A nanobody against an MmcQ/YjbR family protein

The target was an MmcQ/YjbR family DNA-binding protein from an unclassified Pelagibacterium. Its site was largely helical, with an adjoining loop, and mixed acidic side chains with nonpolar ones.

Target sequence: MTWEELVALALSFPGVVESTSYGTPAIKLGTKFLLRLREPDIIALQRPSMDERDMLLEVEADLFFITDHYRDYPYVLVRLDNLAPDHFRSLFETIWREKATKAQLAAYKSQ

Starting nanobody: DVQLVESGGGLVQPGGSLRLSCAASESTIRLYYMAWYRQGPGEQRELVAVISYRRRTKYADSVKGRFTISRDNAKNMVYLLMSNLRPEDTAVYYCNRLFQGPWGQGTQVTVSS

Co-folded model of the target and the binder:
């Protein structure tokens, strides 16, 4: 998928905004960081827990990776060219739900 | 959003086999990482097996080589084939999306010793 497709999908979720982080494009829920574009083709995507992050790295080792910088933080790296839009949506929904307010969850249900 | 119903539990002798089923009724599970969990009497719920969106699998060490997780996305089903069952496998088994709630009723597996 492309960054533009990712942004369009992410902005369909209640409260999600485009922003910047570390001088690069980012997606946030209000002020809460969710993901950023690290490289032209790579995103850093926040996960709900270290346990879920580690499970993704083990089970999907040919898709998700980290650098040493992310060792102790709940993030995975993924190349956009290797990420299907439906797969991204599922991963994004999971972290969005964890950080969403009751009002945002209700708005999502009514969509 | 997804309603998940576990079935296929029962009473078996040690060394026996069971196949658990997990049916989703409200929406497709095709896009989700799915898991089986279990909770024995007075114990915390523990992760037993995981199957990814791409059908990659992981098992708890205690069940490796005895249990097999699978999915049928067309039927909206997840399965757990349990072989060579032991008394310590006695628990209520739950199906869910990986690391998510809410939880269903589960299905009781009892391995008589």
């Amino acid at each position: 998928m492309t960054w533009e497709e990712l942004v369009a999908l992410a902005l369909s979720f209640p409260g999600v905004v485009e922003s910047t982080s570390y001088g690069t494009p980012a997606i946030k829920l209000g002020t809460k960081f969710l993901l950023r574009l690290r490289e032209p083709d790579i995103i850093a995507l926040q996960r709900p827990s270290m346990d879920e992050r580690d499970m993704l790295l083990e089970v999907e080792a040919d898709l998700f990776f980290i650098t040493d910088h992310y060792r102790d933080y709940p993030y995975v790296l993924v190349r956009l060219d290797n990420l299907a839009p439906d797969h991204f949506r599922s991963l994004f929904e999971t972290i969005w739900r964890e950080k969403a307010t009751k009002a945002q969850l209700a708005a999502y249900k009514s969509q | 959003d997804v309603q998940l119903v576990e079935s296929g539990g029962g009473l078996v002798q040690p060394g026996g086999s069971l196949r658990l089923s997990c049916a989703a009724s409200e929406s497709t599970i095709r896009l989700y990482y799915m898991a089986w969990y279990r909770q024995g009497p007075g114990e915390q719920r523990e992760l037993v097996a995981v199957i990814s969106y791409r059908r990659r699998t992981k098992y708890a060490d205690s069940v490796k080589g005895r249990f097999t997780i699978s999915r049928d996305n067309a039927k909206n089903m997840v399965y757990l084939l349990m072989s060579n069952l032991r008394p310590e496998d006695t628990a209520v088994y739950y199906c869910n999306r990986l690391f998510q709630g809410p939880w269903g009723q589960g299905t009781q597996v009892t391995v008589s010793s």

Residues are numbered sequentially along each chain, without an antibody numbering scheme. All structures and binding outcomes here were computed, and no affinity measurement supports them. Every replacement was made in the nanobody, and each variant was built on and compared with the incumbent, the best design up to that point.

The V50L+R56Y+T57A variant's predicted grip was far looser than that of the starting design. In CDR2, V50 had rested on target M55, R56 had lain against V59 and paired with D62, and T57 had made no lasting contact. The variant had no reliable pose, so losing the charge pair was only one possible cause.

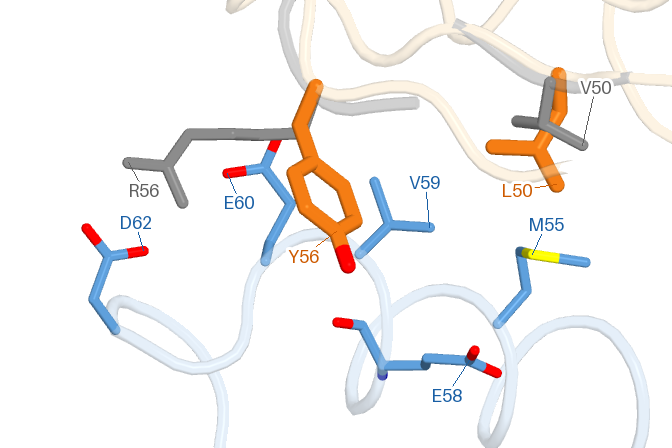
R56Y and V50L, laid onto the earlier design's pose near target M55, V59 and D62, with old side chains gray, new ones orange and target residues blue. Each close-up shows one of several predicted models, with close polar atoms joined by dashes; some don't hold up in repeat predictions, and the text doesn't count them.

L31G+Y53S+R56K likely favored complex formation, by a wide margin, and became the incumbent. In CDR1, G31 kept the backbone hydrogen bond to target S90 but gave up leucine's contact with D86, against which nanobody R30 now packed. S53 only grazed target H87, where tyrosine had packed. K56 preserved the V59 contact and D62 salt bridge and added E60. Smaller side chains may have eased the fit, though the credit could not be divided.

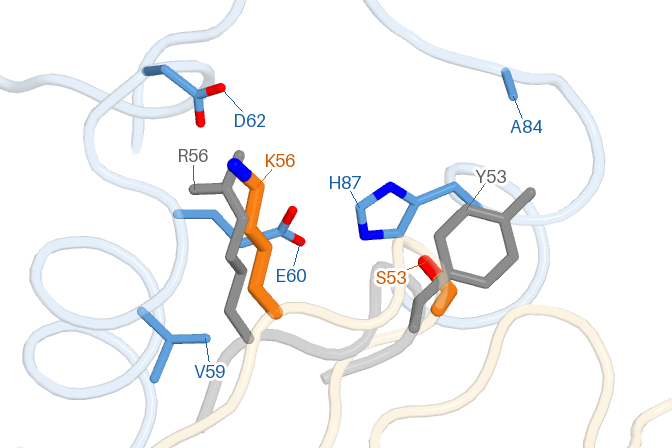
R56K and Y53S beside target V59, E60, D62 and H87.

K58Y was judged a gain for predicted binding and was carried forward. Tyrosine still lay against target M55 and E58 but lacked lysine's V59 contact and E58 salt bridge, and nanobody F99 lost touch with M55. These losses did not explain the improvement.

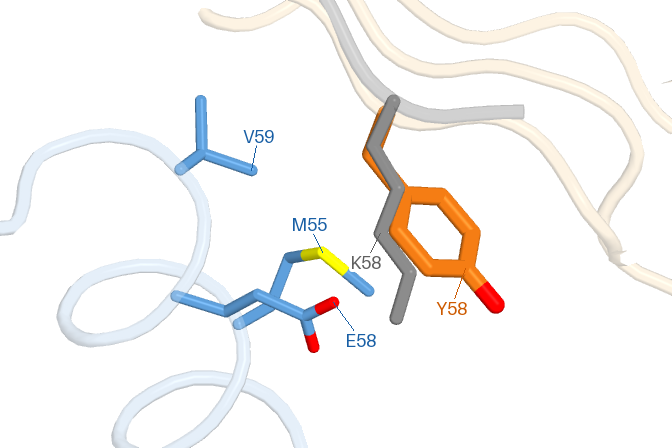
K58Y beside target M55, E58 and V59.

For G31M+R54Q+F99W, the prediction was severe impairment. G31 had bonded to target S90, R54 had paired with E60 and D62 and leaned on L63, and F99 in CDR3 had covered D51 and E52. No dependable pose emerged, leaving added bulk and lost charge as inseparable suspects.

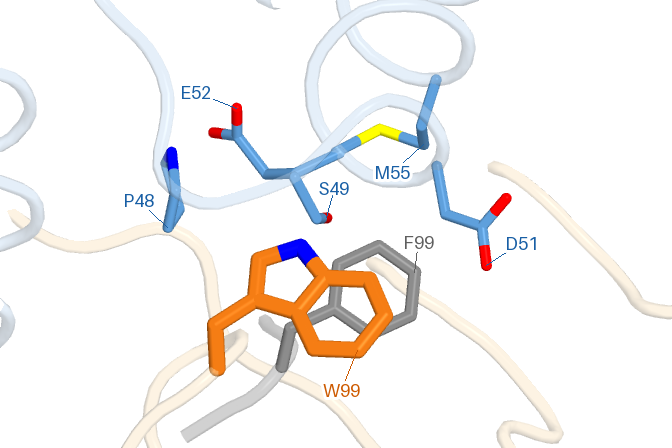
F99W near target D51, E52 and M55.

The Y33F+Y58K+F99W variant's modelled grip was much weaker than the incumbent's. Without a hydroxyl, F33 still packed on target L56 and E60 and reached V59, but lost the hydrogen bonds to E60 and H87. K58 regained the E58 salt bridge, and W99 added M55 as nanobody L98 left it. The missing hydrogen bonds were a plausible cause, though not an isolated one.

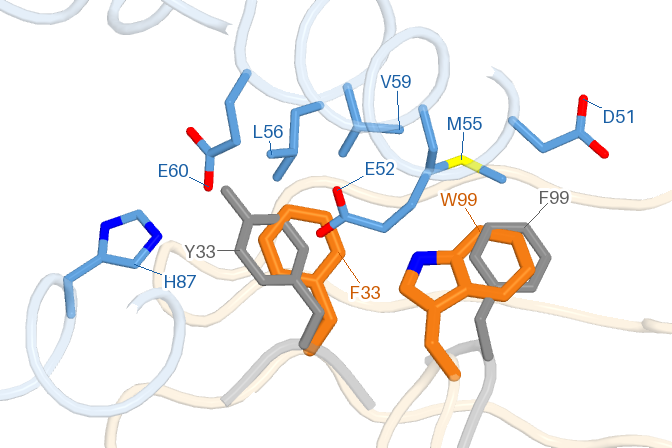
Y33F and F99W among target D51, E52, M55, L56, E60 and H87.

L98F likely disfavored complex formation, and strongly. Both side chains rested on target M55, but the variant lost the salt bridge between nanobody R30 and target D86. The rigid ring may have shifted the whole binder while offering no new contact.

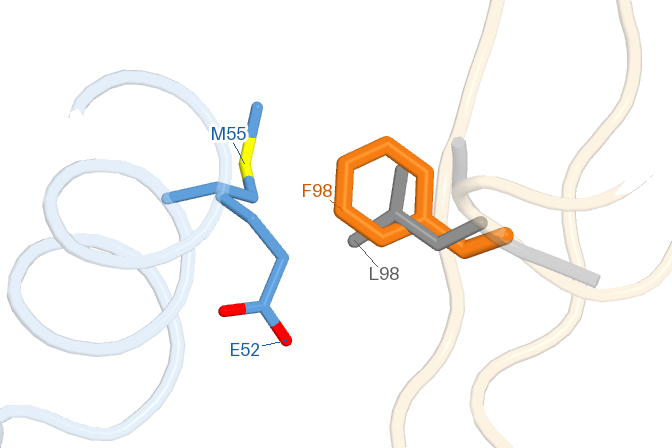
L98F beside target E52 and M55.

S52I came out as a large loss for predicted binding. The small CDR2 serine had sat against target E60, and isoleucine yielded no trustworthy pose. A branched hydrocarbon probably suited this close approach to a carboxylate poorly.

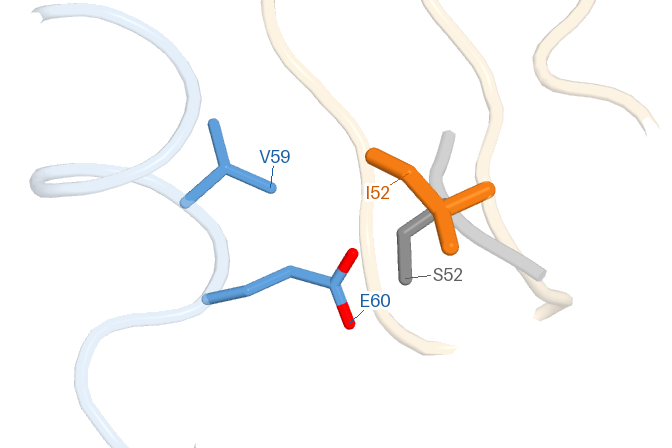
S52I near target V59 and E60.

Y33W was a probable improvement on the target and became the incumbent. Tryptophan kept a hydrogen bond to target H87, lost the one to E60, and extended the packing from L56 and E60 onto M55 and V59. Nanobody S53 settled against H87, while K56 left V59. The indole apparently covered more nonpolar surface while retaining a donor, which phenylalanine had lacked.

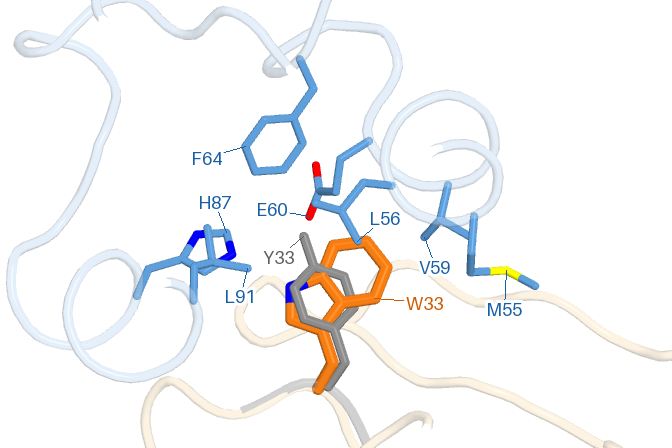
Y33W among target M55, L56, V59, E60 and H87.

The S53D+F99L+Q100K variant's computed hold was far looser. S53 had hydrogen-bonded to target H87, F99 had covered D51 and E52, and Q100 had bonded to T94. With all of these altered and no credible pose, no single replacement could be blamed.

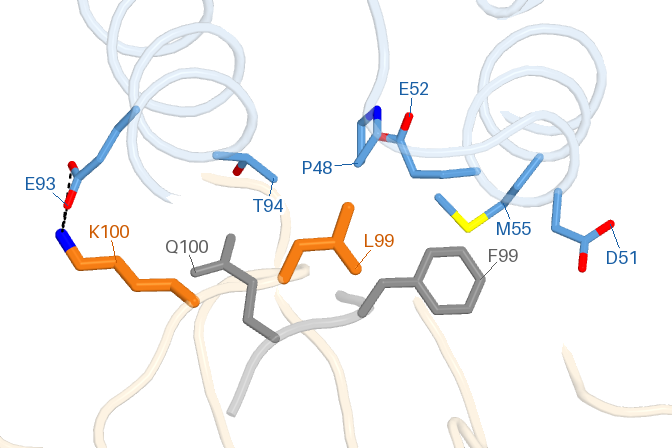
F99L and Q100K near target D51, E52, M55 and T94.

G31L was expected to hinder complex formation greatly. Leucine packed on target D86, but the backbone bond to S90 vanished, as did the nanobody's R30 packing on D86, Y32 packing on E93 and S53 bond to H87. Leucine had allowed the S90 bond in the starting design, so its bulk seemed to conflict with this particular arrangement of the loops.

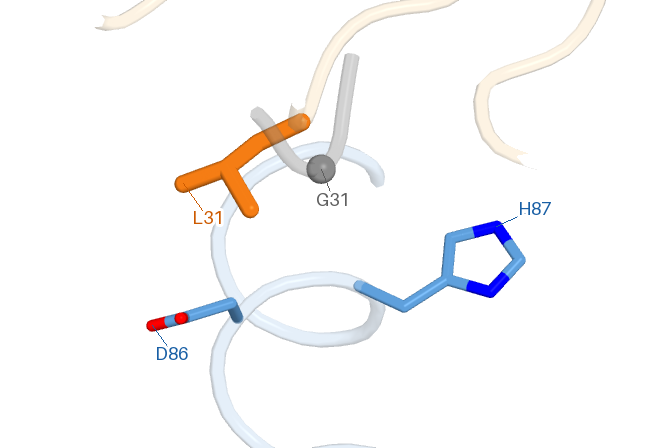
G31L beside target D86 and H87.

G31K+S53R+R54T amounted to a heavy loss in predicted binding. Long cationic side chains replaced the small residues at target S90 and H87, while threonine removed the charge that had paired with E60 and D62. Crowding or lost attraction could have been responsible, but the pose was too uncertain to tell.

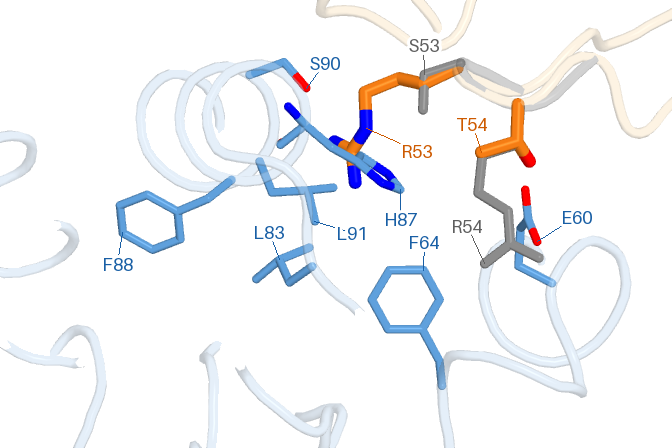
R54T and S53R, laid onto the earlier design's pose near target E60, H87 and S90.

For R30N+W33Y+R97Y, the forecast was marked impairment. N30 scarcely reached target D86, Y33 regained the E60 hydrogen bond but surrendered M55 and V59, and Y97 lost arginine's salt bridge to E93. Nanobody S53 also left H87. The reversal at position 33 agreed with the earlier preference for tryptophan, although the other replacements may have contributed.

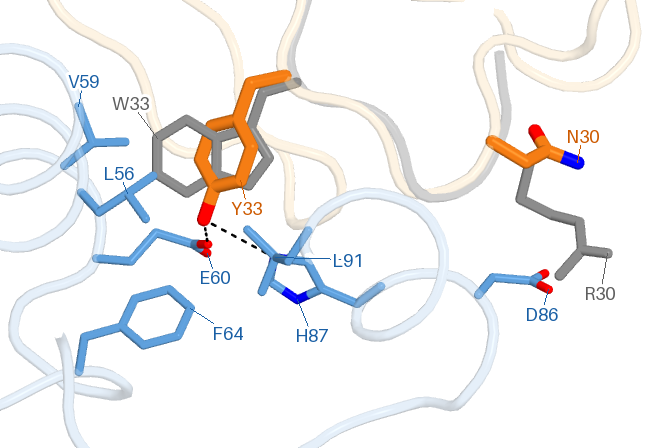
W33Y and R30N among target L56, V59, E60, D86 and H87.

The R55D+Y58K+G101T variant's predicted grip was tighter, and it became the incumbent. K58 recovered target V59 and the E58 salt bridge, nanobody F99 returned to M55, and nanobody D1 left target K109. Positions 55 and 101 made no steady contact before or after. Since tyrosine had earlier beaten lysine at 58, the gain could not simply be assigned to the salt bridge.

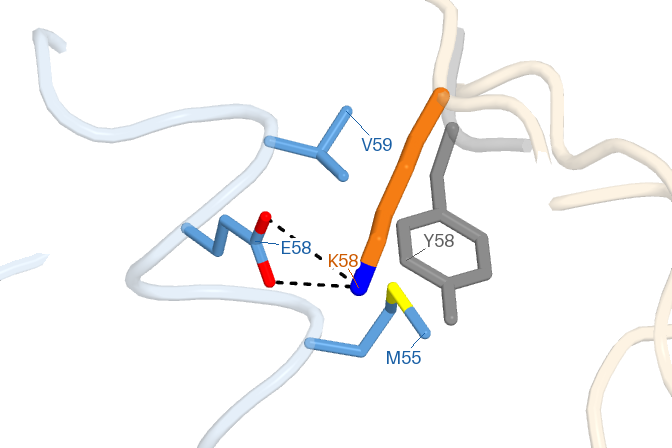
Y58K beside target M55, E58 and V59.

G31N+K56I+R97N likely worked strongly against complex formation. G31 had bonded to target S90, K56 had crossed V59 and E60 to pair with D62, and nanobody R97 had only brushed E93. No convincing pose was found. As in earlier setbacks, position 31 had grown and position 56 had lost its charge, but neither was isolated here.

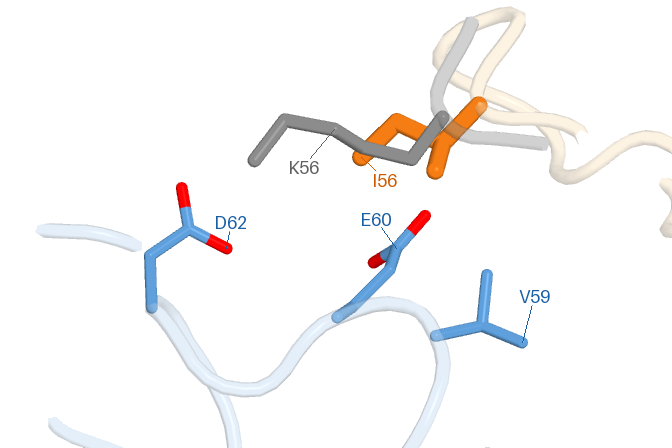
K56I near target V59, E60 and D62.

R97L appeared to be a non-event for predicted binding, and the incumbent stood. The CDR3 arginine had grazed target E93, and leucine made no persistent contact, suggesting that this position contributed little in this design.

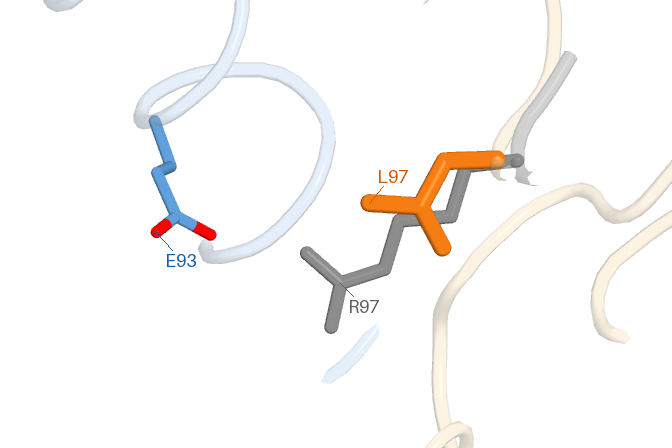
R97L near target E93.

S53R was a probable impairment on the target, and a large one. Arginine still packed on target H87 and formed a salt bridge with D86, while nanobody R97 paired with E93, but serine's hydrogen bond to H87 disappeared. The new charge pairs apparently could not replace a compact polar fit.

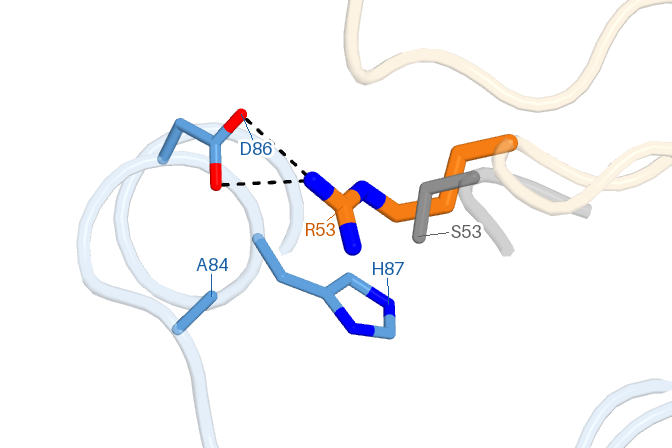
S53R beside target D86 and H87.

The S52T+S53D+F99L variant's modelled grip was much looser. The serines had hydrogen-bonded to target E60 and H87, and F99 had spanned D51, E52 and M55. No reliable pose remained. S53D and F99L had now shared two setbacks without ever being tested apart.

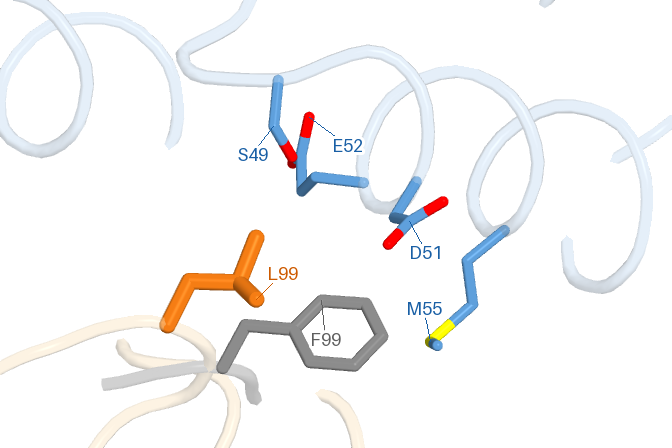
F99L near target D51, E52 and M55.

The best design overall carried L31G+Y33W+Y53S+R55D+R56K+G101T, with position 58 back at lysine. It had a confidently modelled interface and was predicted to bind far better than the starting nanobody.

Final nanobody: DVQLVESGGGLVQPGGSLRLSCAASESTIRGYWMAWYRQGPGEQRELVAVISSRDKTKYADSVKGRFTISRDNAKNMVYLLMSNLRPEDTAVYYCNRLFQTPWGQGTQVTVSS

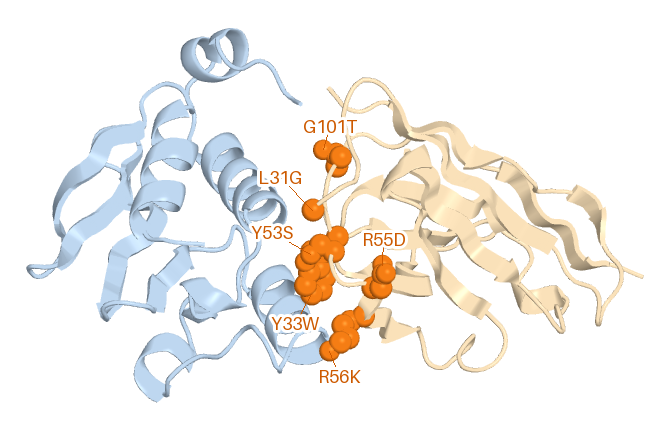
The whole final complex, with the target pale blue, the nanobody pale orange and side chains that differ from the start as orange spheres.

The predictions favored a large aromatic with a hydrogen-bond donor at nanobody position 33, where tryptophan covered target M55, L56, V59 and E60 and bonded to H87. Around it they favored small residues: glycine at 31 against target S90, and serines at 52 and 53 bonding to E60 and H87. Nanobody R54 and K56 met the acidic loop at target E60 and D62, and V50, L98 and F99 gathered on M55, though of these only position 98 was tested alone. Position 58 accommodated lysine or tyrosine depending on the background, and 97 tolerated leucine.

The clearest things to avoid, by the same predictions, were bulk at 31, 52 and 53 and an aromatic ring at 98. Removing the positive charge at 54 or 56 also accompanied large predicted losses, always alongside other replacements. Extra salt bridges were no guarantee of a gain, and the models seemed to prefer a close fit that kept the hydrogen bonds to target H87 and S90.